A nanobody against a bacterial DUF4145 domain, one mutation at a time

Let's begin with a glutamate. It sits in a helix of the target, a bacterial DUF4145 domain-containing protein, and in the starting design two neighbouring arginines of the binder reach it. The binder is a nanobody, a single antibody domain that makes contact mainly through three loops, CDR1 to CDR3. Everything here, structures and rankings alike, is computed: the binding labels come from scoring predicted interfaces, not from measurements at the bench.

Target sequence: MELHEVYASLEKDLLNQSEIELVLLKGHLILEQAINQHLLRYIDHEKNLDSLSLMFAKKVDLLNALEGSKPNVWQEYTPYIKRINKIRNKLAHQLNFDDYHDELKSWACDVIGYTPKTLNSHTTYRNTVAKAFCFLVGFLLGVCEARKEAAGI

Starting nanobody: QVQLVESGGGLVQAGDSLRLSCAASGRTYGIHASAWFRQAPGKEREFVAAILGRRGRTYYADSVRGRFTISKDNAKNTVNLRMNSLKSEDTAIYYCAAGNTDDDYYRSQPNKYQYWGQGTQVTVSS

In silico complex, binder last:
């Protein structure tokens, strides 16, 4: 999947979802695609990346190792990427993870840096979660684009 | 696909304060760096201030440190520059810039910012 296709997925597959669970699940899939785009700067082909069978958390750890030790803006978001992965894993593996709404709201507000006044309305809650995914995905893709441009010189 | 619109420029006297605002619209989810640059007549565009990342790490040119404050409002998608103790040397067109770079080292380079506003005039009279 190419960079522009990941951006298109935000608009077609995420921003149009009305159901919170679908926003979470699709947002997490799109976020993984953004991470894959970074890893493909180091790995020649998507098939070779797929053959490693890396779990999401391991992809994040690998990308951190590859991006080096210098402070950069990407490392600020790593805790939030790992946190949403834990929320999604609980939902995927537990029959009765009934309090994911509070965790998901808290995560989304932490990512976007504010708490909407009407957060408990379904529309605002859904929009806040979608916005948080857009921030993380857009951030990862923006860094990936900048690094490709620098390398092409 | 990102539009930046500056506002808040004008004519003020030396020692006054002024607040510039930059509203971002469109597909803003790739923006993680914002900055103000300025250009005086006959001079090159120069860095004023930047705010980077979610935590809002701030950087200032030496000429404005202690007088200017950059901040952001994530709810409104705006970046603000509060300018205190204005001097005649601060007279310039002020440009808002936004980019997707994660590199703190190059934060003052105009070519690291993909989106630019049209500018707002600030004139400081004595």
């Amino acid at each position: 999947m190419e960079l522009h296709e990941v951006y298109a997925s935000l608009e077609k597959d995420l921003l149009n979802q009305s159901e919170i669970e679908l926003v979470l699940l699709k947002g997490h899939l799109i976020l993984e695609q953004a991470i894959n785009q970074h890893l493909l700067r180091y790995i020649d082909h998507e098939k070779n990346l797929d053959s490693l069978s890396l779990m999401f958390a391991k992809k994040v750890d690998l990308l951190n190792a590859l991006e080096g030790s210098k402070p950069n803006v990407w490392q600020e978001y790593t805790p939030y990427i790992k946190r949403i992965n834990k929320i999604r894993n609980k939902l995927a593996h537990q029959l009765n993870f009934d309090d994911y709404h509070d965790e998901l709201k808290s995560w989304a507000c932490d990512v976007i840096g504010y708490t909407p006044k009407t957060l408990n309305s379904h529309t605002t809650y859904r929009n806040t979660v979608a916005k948080a995914f857009c921030f993380l995905v857009g951030f990862l893709l923006g860094v990936c684009e900048a690094r490709k441009e620098a390398a092409g010189i | 696909q990102v539009q930046l619109v500056e506002s808040g420029g004008g004519l003020v006297q030396a020692g006054d304060s002024l607040r510039l605002s930059c509203a971002a619209s469109g597909r803003t989810y790739g923006i993680h760096a914002s900055a103000w640059f300025r250009q005086a007549p006959g001079k090159e565009r120069e860095f004023v201030a930047a705010i980077l990342g979610r935590r809002g790490r701030t950087y200032y040119a030496d000429s404005v440190r202690g007088r200017f404050t950059i901040s952001k409002d994530n709810a409104k998608n705006t970046v603000n520059l509060r300018m205190n103790s204005l001097k005649s040397e601060d007279t310039a067109i002020y440009y808002c810039a936004a980019g997707n770079t994660d590199d703190d080292y190059y934060r003052s380079q105009p070519n690291k910012y993909q989106y630019w506003g049209q500018g707002t005039q600030v004139t400081v009279s004595s």

Residues are numbered sequentially along each chain. Our glutamate is Glu76 of the target. Around it lie Tyr77, Tyr80, Phe135 and Phe139, a largely aromatic surface, with more acid at Glu11 and Glu145. On the binder, CDR1 brings Arg27, Tyr29 and His32, CDR2 brings Arg54, Arg55 and Arg57, and CDR3 brings Asn100 and Asp102. Each variant is compared with the parent, the best design so far.

The first variant carries two CDR1 mutations, G30N and H32M. It ranks worse, so the starting design remains the parent. There, Gly30 comes only marginally near the target's Gly138, while His32 packs against Phe139. With both changed, the model no longer settles on a trustworthy placement. Losing histidine's aromatic ring beside Phe139 may contribute, but the two mutations can't be separated.

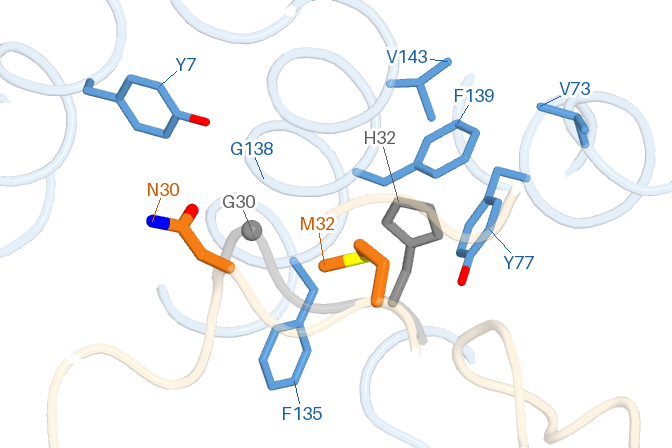
Close-up of G30N and H32M, with the old side chains in gray, the new ones in orange and target residues, including Phe139 and Gly138, in blue. Here and below, any dashes link polar atoms that lie close in one sampled model; the text follows the consensus of the predictions, so the two can differ.

Now CDR2, and the mutation R55S. This variant ranks better and becomes the new parent. Arg55 holds Glu76 through a backbone hydrogen bond and lies against it. Ser55 keeps the backbone bond and adds one from its side chain. Probably a short polar group suits this spot better than a long charged one. His32 also gains packing on Gly138.

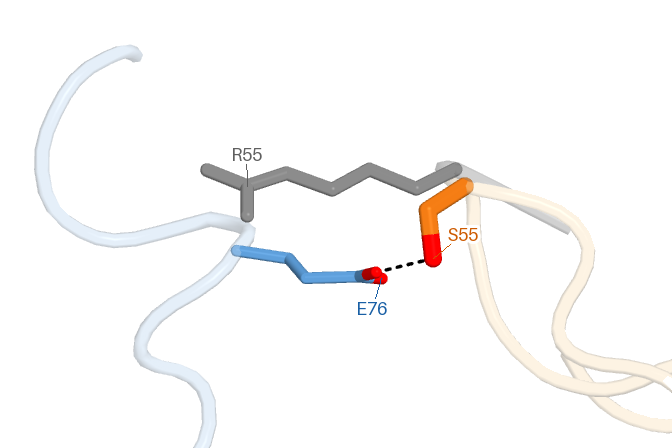
Close-up of R55S beside the target's Glu76.

Two positions along in CDR2, the mutation is R57M. The variant ranks far worse, and the parent stays. Arg57 forms a salt bridge with Glu76; in the variant, no reliable pose emerges from which to read contacts. The likely reason is charge: methionine has none to pair with the glutamate.

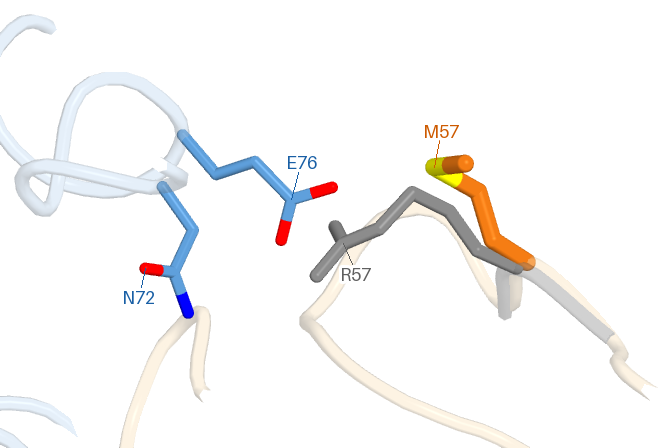
Close-up of R57M, laid onto the parent's pose, with the target's Asn72 and Glu76.

The next variant joins Y29H in CDR1 to D104E in CDR3. It ranks far worse and is not carried forward. Tyr29 packs on Leu10, Tyr7 and Cys134 and hydrogen-bonds to Glu11, whereas Asp104 has only a faint contact with Asn72. The variant's binding pose is too uncertain to interpret. Histidine's smaller ring may not fill tyrosine's place, though this pair alone can't assign the blame.

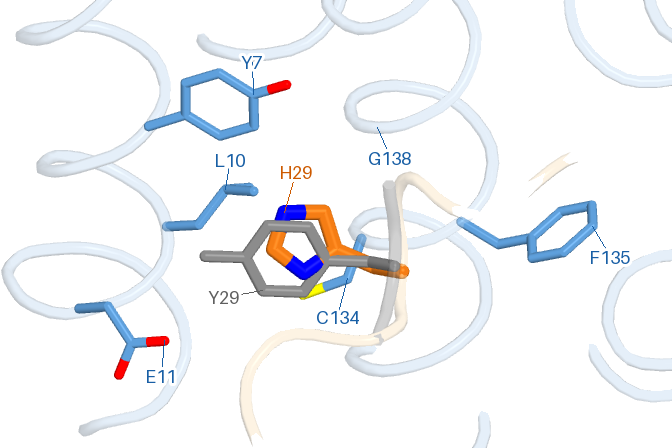
Close-up of Y29H, laid onto the parent's pose, with target residues including Tyr7, Leu10, Glu11 and Cys134.

Here is position 104 by itself: D104Q. The variant ranks about the same, and the parent is kept. A marginal contact with Asn72 becomes a marginal contact with Pro71. Nearby, Asp102 no longer sits close to the like-charged Glu76, yet the ranking hardly registers it. This side chain seems to lie at the rim, where little depends on it.

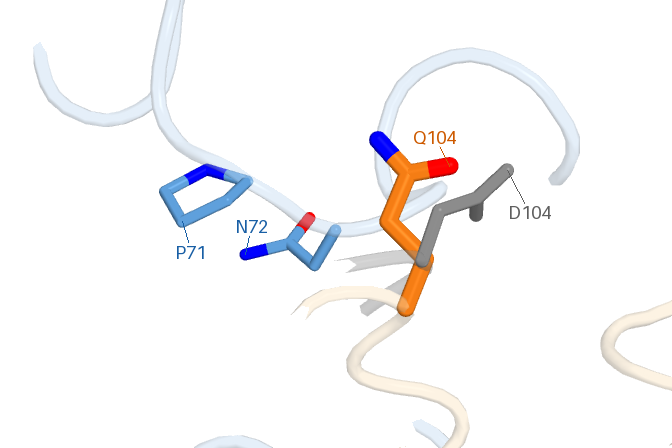
Close-up of D104Q near the target's Pro71 and Asn72.

Back to position 29, also alone this time, with Y29T. This variant ranks far worse, so the parent is unchanged. Again the prediction gives no dependable pose. Threonine keeps a hydroxyl but has no ring, which suggests that a hydroxyl by itself can't replace tyrosine against Tyr7, Leu10 and Cys134.

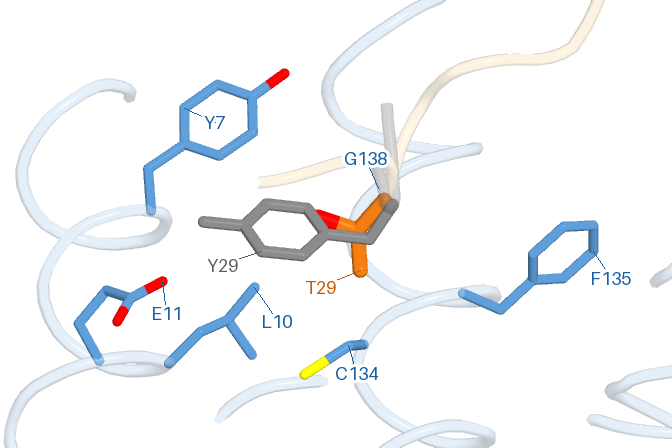
Close-up of Y29T, laid onto the parent's pose, with target residues including Tyr7, Leu10, Glu11 and Cys134.

In CDR3 comes N100D. The variant ranks far worse, and the parent holds its place. Asn100 packs on Gly142 and hydrogen-bonds to Glu145. With aspartate there, the predicted complex loses its definition. The change puts a negative charge where the partner is already negative, so repulsion is a reasonable inference.

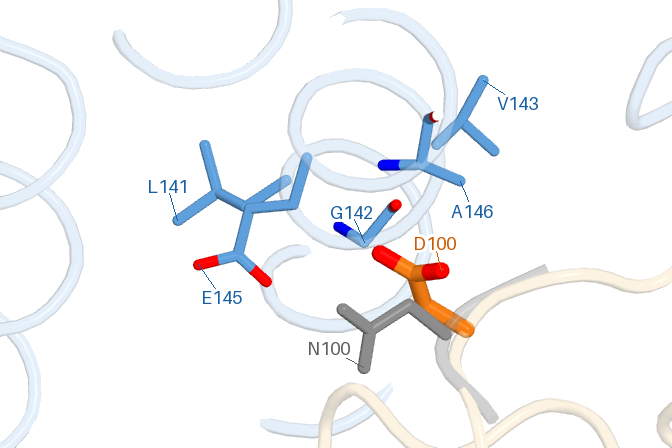
Close-up of N100D, laid onto the parent's pose, with target residues including Gly142 and Glu145.

The same position returns in a pair: N100R in CDR3 with G30I in CDR1. This variant ranks better and becomes the new parent. Arg100 still packs on Gly142, and now packs on Glu145 and forms a salt bridge with it. Ile30 packs on Tyr7, where glycine had almost nothing to offer. His32 gives up its packing on Gly138. Opposite charge at Glu145 plausibly helps, but how much each mutation contributes is unknown.

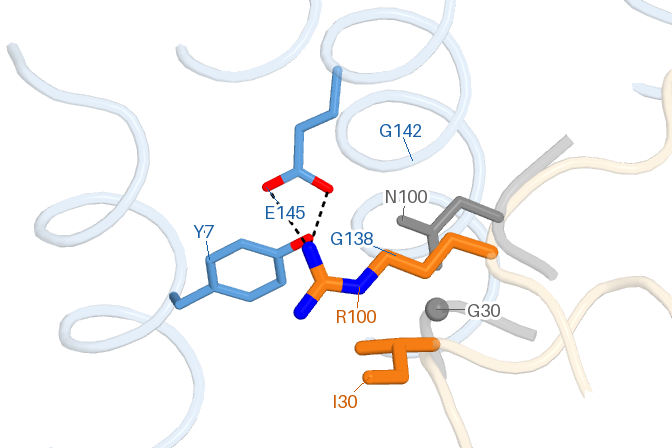
Close-up of N100R and G30I with the target's Tyr7, Gly138, Gly142 and Glu145.

Next, R27G in CDR1 together with D102L in CDR3. The variant ranks worse, and the parent stands. Arg27 has a salt bridge with Glu11; Gly27 has no lasting contact. Leu102 keeps aspartate's packing on Val73 and Phe139 and removes a negative charge from near Glu76. Tyr29, Asn74 and Arg100 each lose some packing too. The missing salt bridge is the plainest candidate, although the pair leaves that unproven.

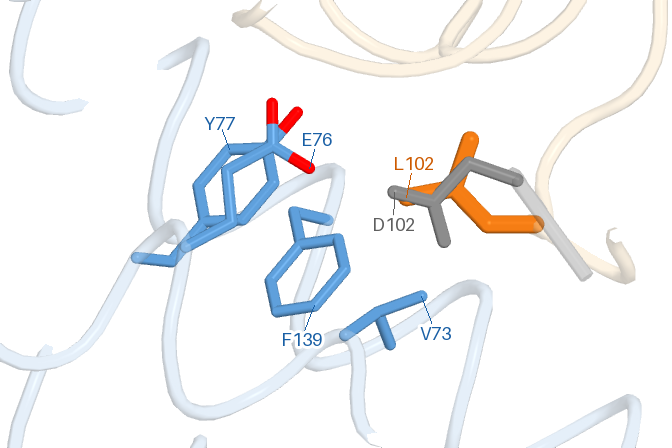
Close-up of D102L with the target's Val73, Glu76, Tyr77 and Phe139.

Another pair follows: G53A in CDR2 and T101Y in CDR3. It ranks worse, leaving the parent in place. The new side chains do find partners: Ala53 packs on Phe135, and Tyr101 packs on Asn72, Val143 and Ala146 while its side chain bonds to the backbone of Pro71 and Asn72. Arg27 gains packing on Glu11. But Arg54 loses its backbone bonds to Glu76 and Tyr77, and Arg57 loses its salt bridge. Perhaps the added bulk costs more than it brings; which mutation does so is open.

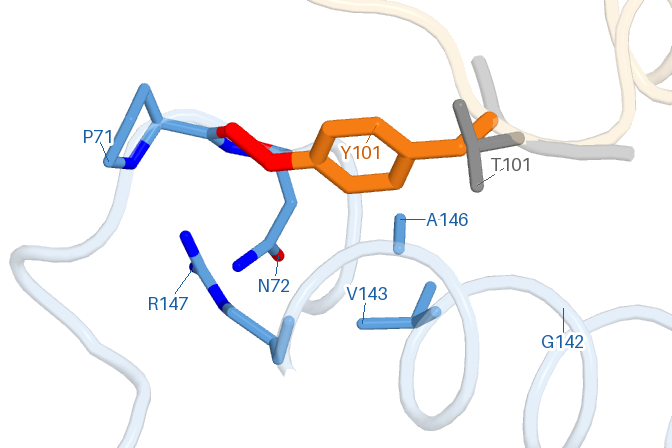
Close-up of T101Y with target residues including Pro71, Asn72, Val143 and Ala146.

Position 29 again, now as Y29R. The variant ranks far worse, and the parent remains. Tyr29 by now also packs on Gly138, but for arginine the model commits to no pose. A positive charge might be expected to welcome Glu11, so charge alone evidently doesn't make up for the lost aromatic ring.

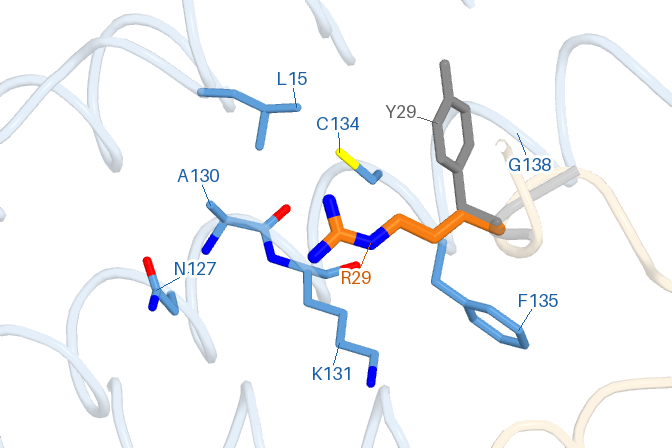
Close-up of Y29R, laid onto the parent's pose, with target residues including Cys134, Phe135 and Gly138.

At position 55 in CDR2, serine now gives way to lysine: S55K. The variant ranks worse and is set aside. Lys55 lies against Glu76, but both of serine's hydrogen bonds to it are gone, as is Arg54's backbone bond to the same residue. Arg54 does gain packing on Val111. The favourable charge apparently doesn't repay the lost bonds.

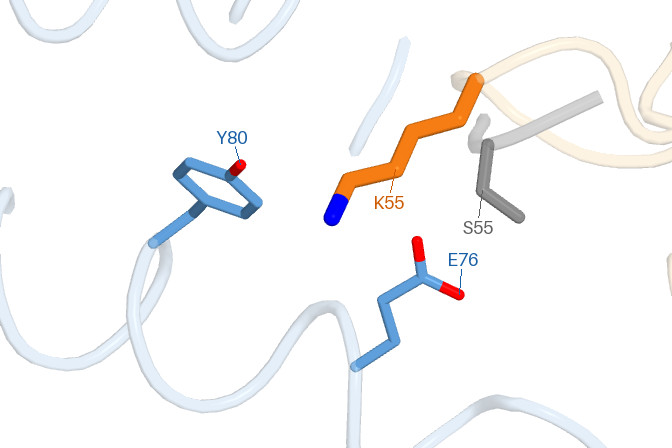
Close-up of S55K with the target's Glu76 and Tyr80.

One more change at position 29: Y29E. This variant ranks far worse, and the parent is kept. Here too the placement is unresolved. Glutamate lacks the ring and brings a negative charge towards Glu11, a poor match on both counts.

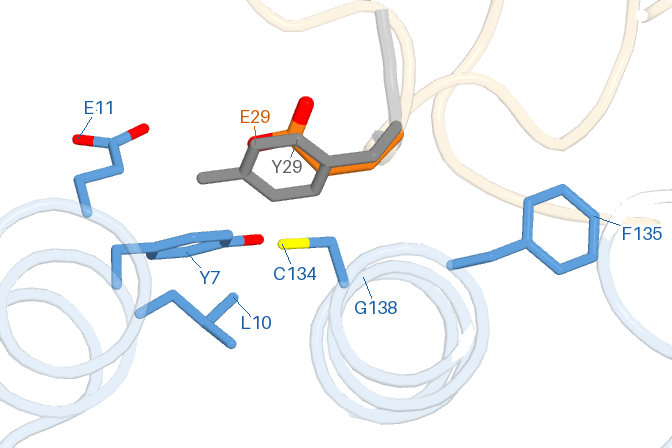
Close-up of Y29E, laid onto the parent's pose, with target residues including Tyr7, Leu10, Glu11 and Cys134.

Position 55 also gets a proline: S55P. The variant ranks worse, so Ser55 stays in the parent. Pro55 keeps no lasting contact with the target, and both bonds to Glu76 disappear. So do Arg54's backbone bond to Glu76, His32's bond to Tyr77 and Arg100's packing on Glu145. Proline's side chain has no polar group to offer the glutamate, which likely matters.

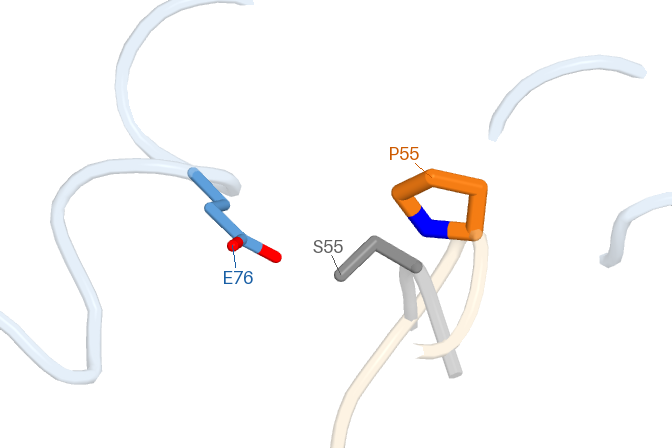
Close-up of S55P beside the target's Glu76.

Next door in CDR2, the mutation is R54I. This variant ranks far better and becomes the new parent. Arg54 makes backbone bonds to Glu76 and Tyr77, packs on Tyr77 and Phe135, and reaches the backbone of Asp110 and Val111 with its side chain. Ile54 keeps only the backbone bond to Glu76, but packs on Glu76, Tyr77, Tyr80 and Phe135. A greasy side chain probably suits these aromatic neighbours better than a charged one, even at the cost of several hydrogen bonds.

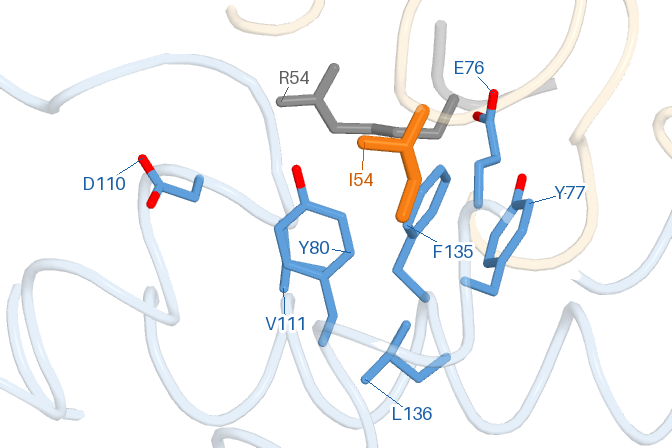
Close-up of R54I with target residues including Glu76, Tyr77, Tyr80 and Phe135.

In CDR3 we then have Y105E. The variant ranks about the same, and the parent doesn't change. Tyr105 has no consistent contact with the target, and Glu105 only grazes Pro71. With so little touching before or after, a flat result is unsurprising.

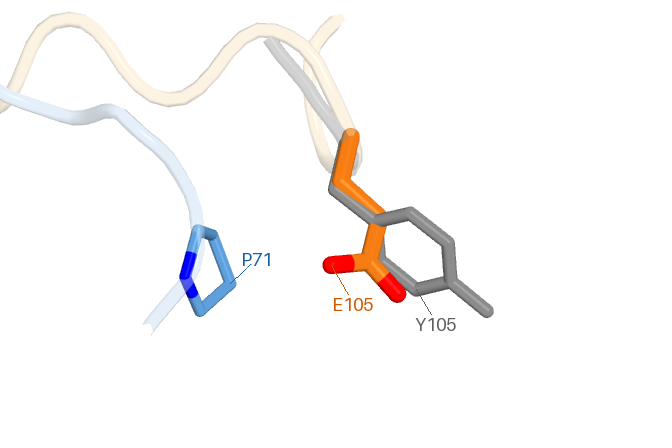
Close-up of Y105E near the target's Pro71.

Finally, in CDR1, R27K. This variant ranks about the same, and the parent is retained. Lysine makes the same salt bridge with Glu11, while Tyr29 loses its packing on Gly138. Keeping the positive charge seems to be what counts.

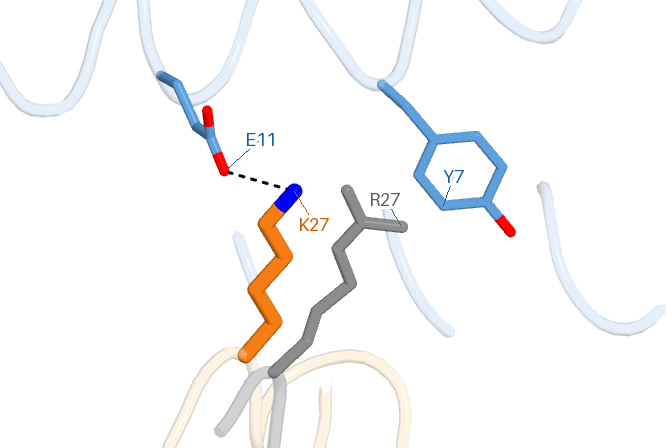
Close-up of R27K with the target's Tyr7 and Glu11.

The best design overall is therefore the R54I variant, which also carries R55S, G30I and N100R. It ranks far better than the starting design, and its predicted interface is confident, though whether it really binds is unknown.

Final nanobody: QVQLVESGGGLVQAGDSLRLSCAASGRTYIIHASAWFRQAPGKEREFVAAILGISGRTYYADSVRGRFTISKDNAKNTVNLRMNSLKSEDTAIYYCAAGRTDDDYYRSQPNKYQYWGQGTQVTVSS

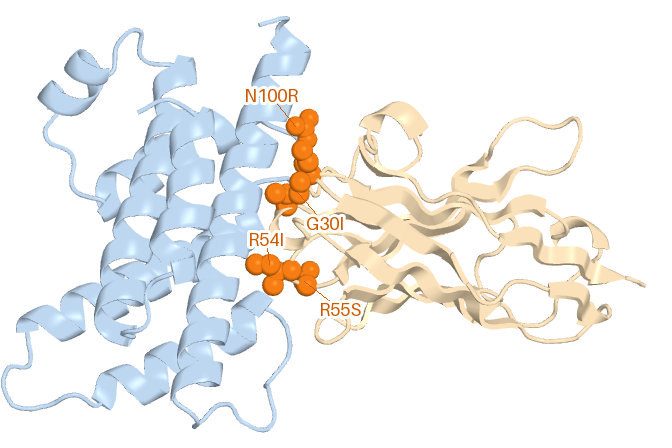
The whole final complex, target in pale blue and binder in pale orange, with the side chains that differ from the start shown as orange spheres.

So what does this target want from a binder? The predictions favor a tyrosine at position 29, set among Leu10, Cys134 and Glu11; histidine, threonine, arginine and glutamate all fare far worse, histidine only in a pair. They favor a positive charge at 27 for Glu11, with lysine as good as arginine, and arginine at 57 for Glu76. At 55 they prefer a small polar serine to arginine, lysine or proline. At 54 they prefer greasy isoleucine against Tyr77, Tyr80 and Phe135. At 100, avoid a negative charge facing Glu145; arginine looks good there, and isoleucine looks good at 30, but those two arrive together and share the credit. His32 bonds to Tyr77 and packs on Phe135 and Phe139 in the final model, so it is best left alone, with the caution that its only test came in a pair. Positions 104 and 105 touch little, and the single changes tried there make almost no difference. In short, match the acids with positive charge or small polar groups, as each spot allows, give the aromatic patch something greasy, and be wary of new bulk that might disturb the hold on Glu76.